Q: The target is a bacterial helix-hairpin-helix domain-containing protein, with the sequence MNPTKVIRSRTRRLVDLPNIGPASAADLRLLGIREPADLVGRDPWVMYEQLCEMTACRQDPCVLDVFISVTRFMSGHDPRPWWDFTEERKKTLAARRNSPAGTPEHSAHVSKDS

The starting binder is RSFKDKGYSKKDLLKAFKELVSAGKISRSAYVHIDQFEMMLEDEETDLEEILKFLEKMADASSDDMKEVLKALANIVKELQ

Predicted complex (target, then binder):
Amino acid sequence: MNPTKVIRSRTRRLVDLPNIGPASAADLRLLGIREPADLVGRDPWVMYEQLCEMTACRQDPCVLDVFISVTRFMSGHDPRPWWDFTEERKKTLAARRNSPAGTPEHSAHVSKDS
Amino acid sequence: RSFKDKGYSKKDLLKAFKELVSAGKISRSAYVHIDQFEMMLEDEETDLEEILKFLEKMADASSDDMKEVLKALANIVKELQ
């Protein structure tokens, strides 16, 4: 289904989300995301890096664009095709290369009691 | 309807895409593109012109390897018009 045709009130399963087919849903489940509500407040950049680590494989950058699209959708924005986010991703990558702070805690399991 | 007049089905296009991905030795991340293409094809309102627009958008956003595969698929679709 065209991602722009997703109807918010009908998104119960991961595959009901924009841009999410069976393989992308499986990737989300690897990240501990079992239903759309689990995406609320998640950082798509952290999700991408965690997936690459868990699979021991550098994923195609479009996977990150998909993660941006579904986290943006779950934050209340209209459903959009994943390629609408490609330029934003490229701009952010360029900005991160100019910053001394990279991806902060790629492999960390941080327990926080604050 | 123009798909059926040319003897191509939407399943044939999906098969052609998968064959091009295999021939191009694209990484296993190609599943995102294949899933997205399949989902677009399942929309009964999708015609050849919309498919071409879709492929161009995907190609613009994709890595160089996948871009070449998507351009090859777009050429196949153009031949059906």
């Amino acid at each position: 289904m065209n991602p722009t045709k997703v109807i918010r009130s009908r998104t119960r399963r991961l595959v009901d989300l924009p841009n999410i087919g069976p393989a992308s849903a499986a990737d989300l489940r690897l990240l501990g995301i079992r239903e759309p509500a689990d995406l609320v407040g998640r950082d798509p950049w952290v999700m991408y890096e965690q997936l690459c680590e868990m699979t021991a494989c550098r994923q195609d950058p479009c996977v990150l664009d998909v993660f941006i699209s579904v986290t943006r959708f779950m934050s209340g924005h209209d459903p959009r095709p994943w390629w609408d986010f490609t330029e934003e991703r490229k701009k952010t990558l360029a900005a991160r290369r100019n910053s001394p702070a990279g991806t902060p805690e790629h492999s960390a399991h941080v327990s926080k009691d604050s | 309807r123009s798909f059926k007049d040319k003897g191509y089905s939407k399943k044939d296009l999906l098969k052609a895409f998968k064959e091009l991905v295999s021939a191009g030795k694209i990484s296993r991340s190609a599943y995102v593109h294949i899933d997205q293409f399949e989902m677009m094809l399942e929309d009964e309102e999708t015609d050849l012109e919309e498919i071409l627009k879709f492929l161009e958008k995907m190609a613009d956003a994709s890595s160089d390897d996948m871009k070449e595969v998507l351009k090859a698929l777009a050429n196949i679709v153009k031949e059906l018009q």

A: All structures and binding effects here are computed estimates that only experiments could confirm.

Q: In the first step, is the binder predicted to bind worse after F54M?

A: No, it is predicted to bind about the same. Position 54, on the binder's third helix, rests against target W83 as either phenylalanine or methionine. A flexible hydrophobic side chain appears to serve as well as a ring. The starting design remains the running best.

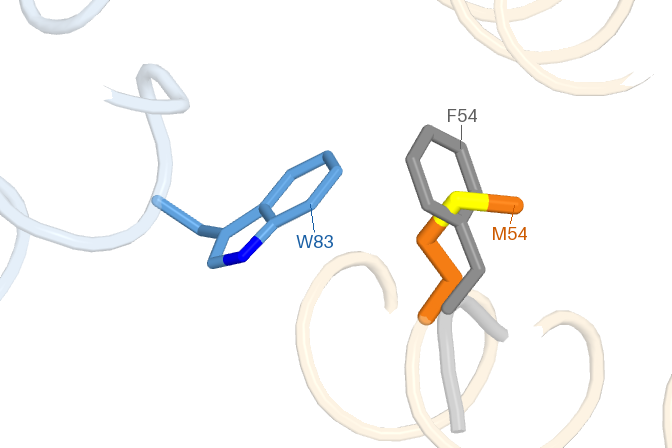
F54M beside target W83, with the old side chain gray, the new one orange and target residues blue. Each close-up shows one of several predicted models, with close polar atoms joined by dashes; the description keeps to bonds found in a majority of the models.

Q: Suppose S29N and A61I go in together. What happens to binding?

A: Predicted binding decreases, so neither is kept. The binder's loop residue 29 trades a hydrogen bond to the backbone of target D60 for one to R58. On the third helix, A61 fits against target W82, W83 and T86, while isoleucine loses T86. The branched side chain may be too bulky, but either change could be responsible.

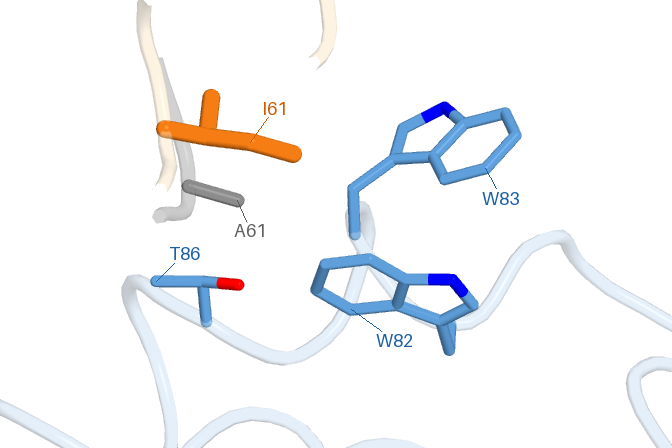
A61I with target W82, W83 and T86.

Q: Tell me what H33S, D43V and A61I do to affinity.

A: They lower the predicted affinity and are dropped. H33, on the binder's second helix, lies against target D60 and C62, whereas the smaller serine finds no lasting partner. Valine in the loop at 43 cannot keep aspartate's salt bridge to target K5. I61 touches target C62 and W82 but loses W83 and T86. The cost cannot be assigned to any single change.

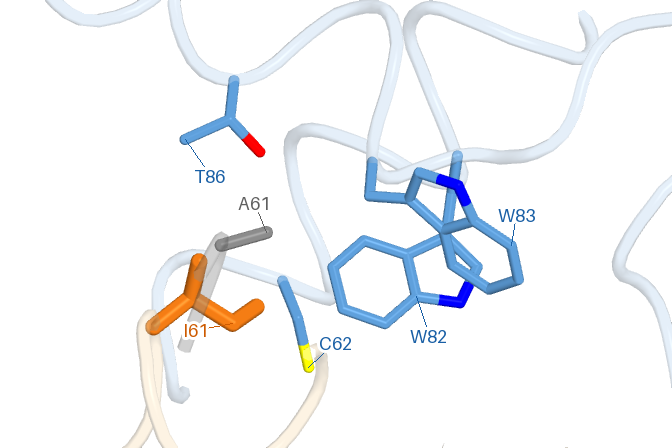
A61I with target C62, W82, W83 and T86.

Q: Are V32S and D43E expected to enhance or reduce affinity?

A: Neither, so the running best stands. Binder V32, on the second helix, makes a hydrophobic contact with target V63, which serine only grazes. Glutamate at 43 exchanges the salt bridge to target K5 for contact with M1 and N2, including a hydrogen bond to the N2 backbone. These differences may be minor, or they may cancel.

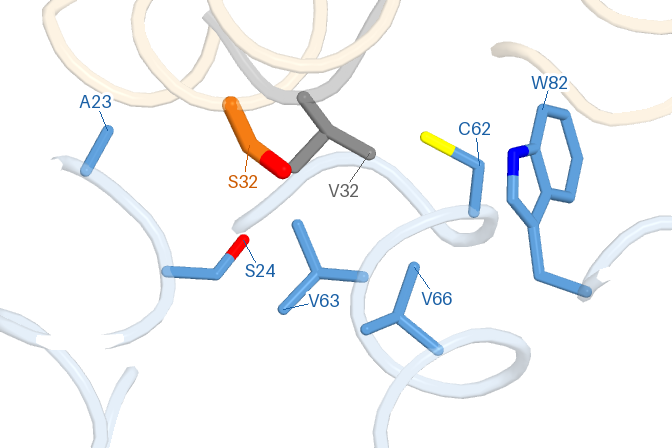
V32S with target A23, S24, C62, V63, V66 and W82.

Q: Does E45I make for a worse binder than the running best?

A: No, modelled binding is about the same, and the change is not kept. The binder's loop residue E45 loses its salt bridge to target K5, and isoleucine makes no regular contact, while binder D43 gains a hydrogen bond to target N2. That salt bridge seems dispensable.

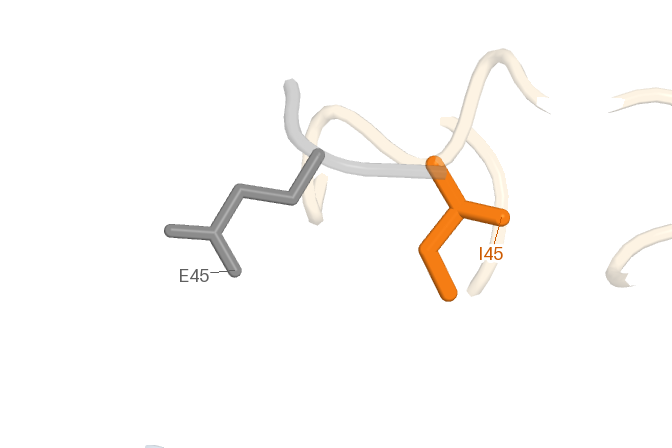
E45I, with the old binder laid onto the new pose and no target residue near enough to draw.

Q: What happens to binding with M39V and A61M?

A: It falls in the prediction, and both are discarded. M39, on the binder's second helix, reaches target I20 and G21 and forms a backbone hydrogen bond with M1. The shorter valine gives these up and sits against target M1, N2 and N19. Methionine at 61 keeps alanine's partners, and binder D43 loses its salt bridge. Lost reach at 39 or crowding at 61 could explain the drop.

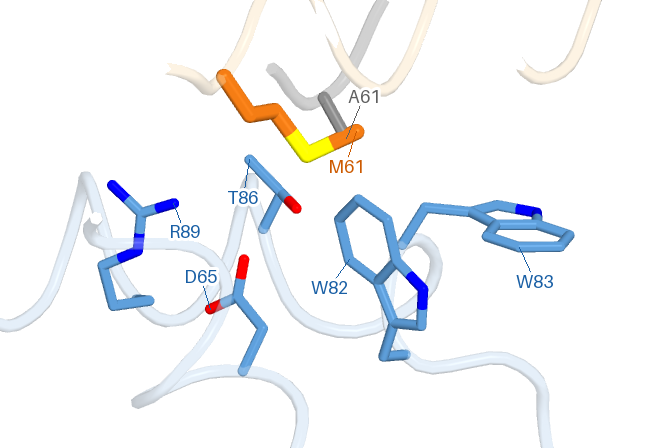
A61M with target D65, W82, W83, T86 and R89.

Q: Tell me what Q36I does to affinity.

A: It raises the predicted affinity greatly, and this design becomes the running best. Q36, on the binder's second helix, only brushes target N19 and W82, while isoleucine settles against P3 and W83. Replacing a loosely engaged polar group with snug hydrophobic contact is a plausible reason. Elsewhere, binder Y31 gains contact with target D27, and binder S63 loses a hydrogen bond to target D60.

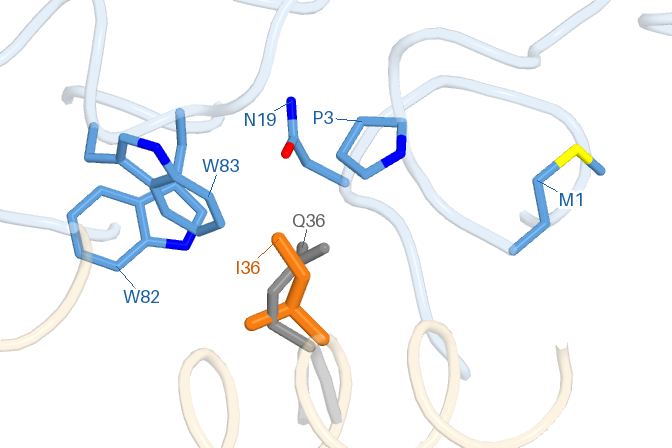
Q36I with target M1, P3, N19, W82 and W83.

Q: Is the pair D35E and K57Y expected to be enhancing or reducing?

A: Enhancing, and both carry forward. On the binder's second helix, D35 touches target G21 and hydrogen-bonds to the A23 backbone. The longer glutamate bonds to the backbone of G21, A23 and S24, and to the S24 side chain. This is the start of a target helix, where exposed backbone NH groups suit a carboxylate. Position 57, on the binder's third helix, touches target W83 before and after. The contacts point to E35, though this step does not separate the changes.

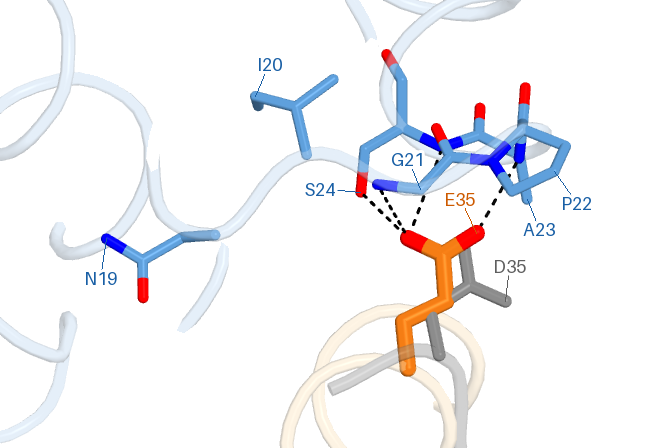
D35E with target N19, I20, G21, P22, A23 and S24.

Q: Is the binder worse after S27E, E42K and A61P?

A: Yes, it is predicted to bind far worse, so all are dropped. The binder's loop residue 27 loses a faint contact with target C57. Lysine at 42, on the second helix, loses glutamate's hydrogen bond to the backbone of target M1. Proline at 61 keeps alanine's contacts with target W82, T86 and R89, but neighbouring binder D60 loses its backbone hydrogen bond to target K90. Proline may strain the third helix, though its share of the loss is unknown.

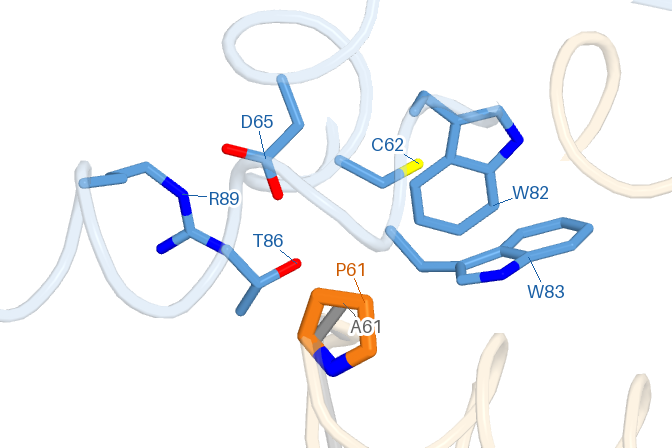
A61P with target C62, D65, W82, W83, T86 and R89.

Q: Suppose the next step brings H33P, I36Q and S63D. How does binding respond?

A: Predicted binding increases, giving a new running best. Binder P33 keeps histidine's contacts with target D60 and C62 but loses W82. The restored Q36 gives up isoleucine's contacts with target P3, P81 and W83, yet now hydrogen-bonds to W82 and the N19 backbone while lying against W82. In the binder's loop, D63 touches target P61, and S62 takes over hydrogen bonding to target D60. Glutamine seems better seated in these surroundings than at the start, but the gain belongs to the combination.

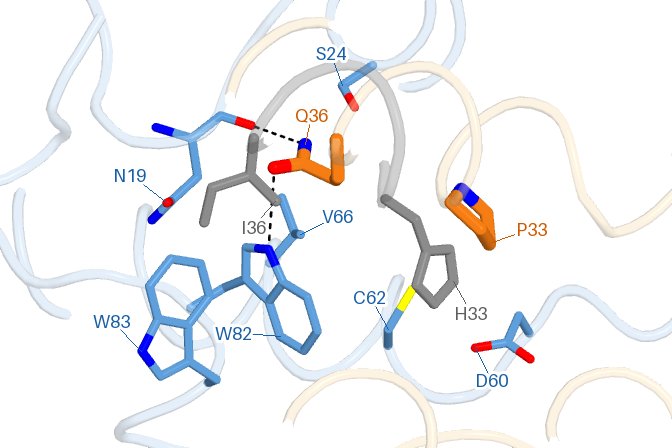
I36Q and H33P with target N19, S24, D60, C62, V66, W82 and W83.

Q: What does Y31K do to affinity?

A: It lowers the predicted affinity sharply and is not kept. Y31, on the binder's second helix, hydrogen-bonds to target D27 and rests against D27 and Q59. Lysine might seem a natural partner for aspartate, but the complex can no longer be modelled reliably, so there are no new contacts to explain the loss.

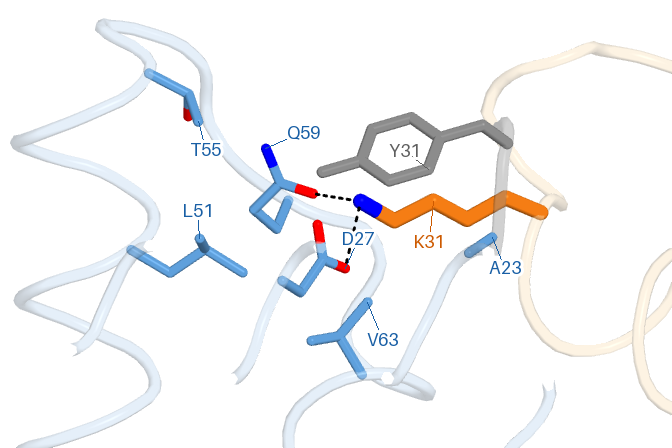
Y31K with target A23, D27, L51, T55, Q59 and V63.

Q: Should S29P and K78R be expected to enhance or reduce affinity?

A: They are expected to reduce it, so the running best is unchanged. Binder S29 skims the target loop from C57 to D60. Proline leans on C57 alone, and binder Y31 loses target Q59. Position 78, on the binder's fourth helix, has no lasting target contact either way. A stiffened loop at 29 is the likelier cause, though it is not tested alone.

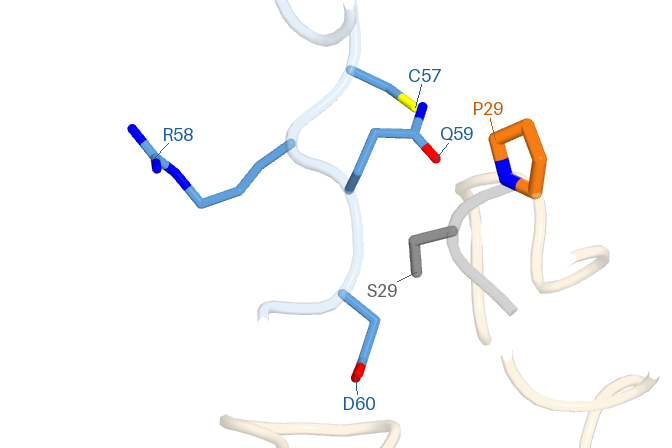
S29P with target C57, R58, Q59 and D60.

Q: Is the binder any worse after Y57K?

A: No, it is predicted to bind about the same, and Y57 stays. Lysine also lies against target W83, presumably using the hydrocarbon part of its side chain. The ring seems unnecessary, which supports D35E as the source of the earlier paired gain, although the binder has changed since then.

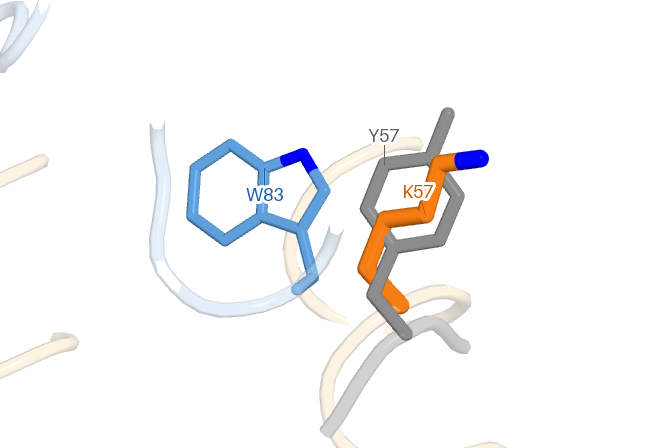
Y57K beside target W83.

Q: If S22K, Y31N and M58Q go in, what happens to binding?

A: Predicted binding stays put, and none is adopted. Position 22, on the binder's first helix, has no regular target partner before or after. Glutamine at 58, on the third helix, touches target W82 as methionine does. N31 loses tyrosine's contacts and only grazes target A23, but binder R28 gains a salt bridge to target D27 and contact with T55 and C57. That may compensate, so tyrosine is not the only workable residue at 31.

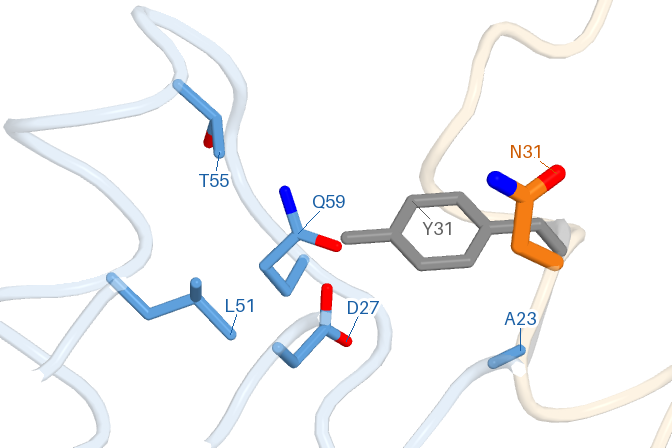
Y31N with target A23, D27, L51, T55 and Q59.

Q: Tell me what K11R does to affinity.

A: It leaves the predicted affinity essentially unchanged, so K11 stays. The swap preserves a positive charge on the binder's first helix, where neither side chain engages the target.

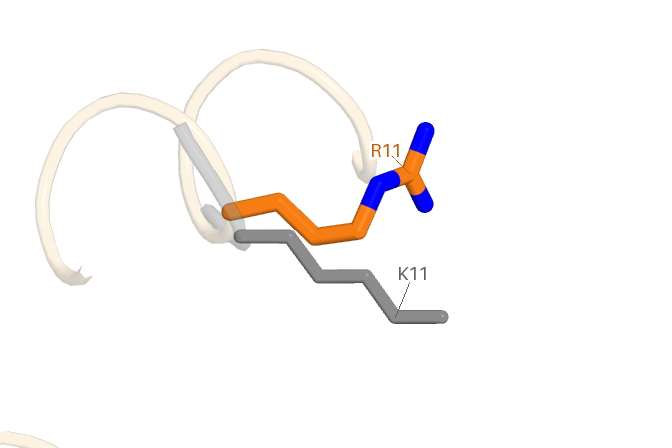
K11R, with no target residue near enough to draw.

Q: Is Q36N expected to be enhancing or reducing?

A: Strongly reducing, so it is dropped. Asparagine keeps the hydrogen bonds to target W82 and the N19 backbone but, being a carbon shorter, no longer nestles against W82. Binder S62 also loses its bond to target D60. Together with the isoleucine result, this suggests that position 36 needs close contact with a target tryptophan, and that hydrogen bonds alone are not enough.

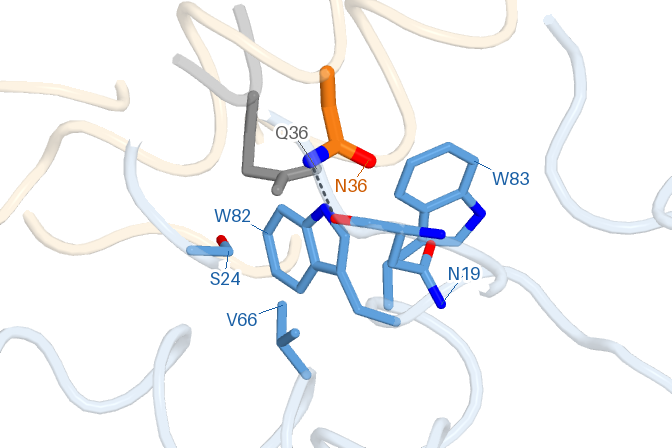
Q36N with target N19, S24, V66, W82 and W83.

Q: Which design is best overall?

A: The one carrying H33P, D35E, K57Y and S63D, with position 36 back at glutamine. It is predicted to bind far better than the start, with a confidently modelled interface. Its sequence is RSFKDKGYSKKDLLKAFKELVSAGKISRSAYVPIEQFEMMLEDEETDLEEILKFLEYMADASDDDMKEVLKALANIVKELQ

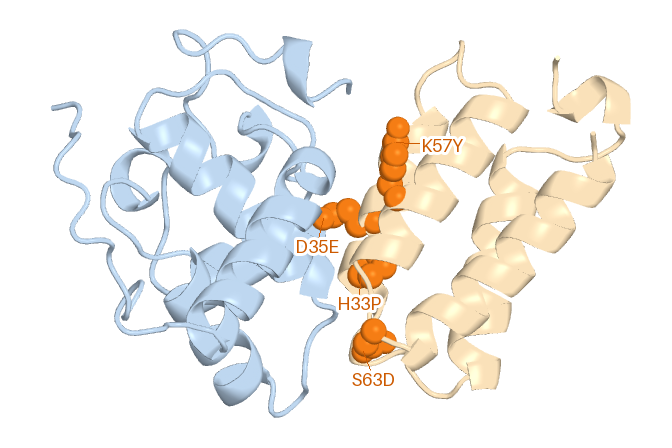
The final complex, with the target pale blue, the binder pale orange and side chains that differ from the start as orange spheres.

Q: What does this target want from a binder?

A: The predictions favor covering target W82 and W83 from the binder's second and third helices. Binder position 36 is especially sensitive: hydrophobic isoleucine or a well-seated glutamine serves, while asparagine falls short. Positions 54, 57 and 58 tolerate other long side chains. Alanine is the safest choice at 61, since every design replacing it fares worse, though always alongside other changes.

The predictions also favor glutamate at binder position 35, capping the target helix around A23 and S24, and methionine at 39, reaching target I20 and G21. Binder Y31 supplies a partner for target D27, a role that R28 may be able to fill, while binder P33, S62 and D63 meet the target's D60 to C62 stretch. Salt bridges to target K5 appear optional. Avoid lysine at binder position 31 and asparagine at 36 and, less certainly, proline at 29 or 61.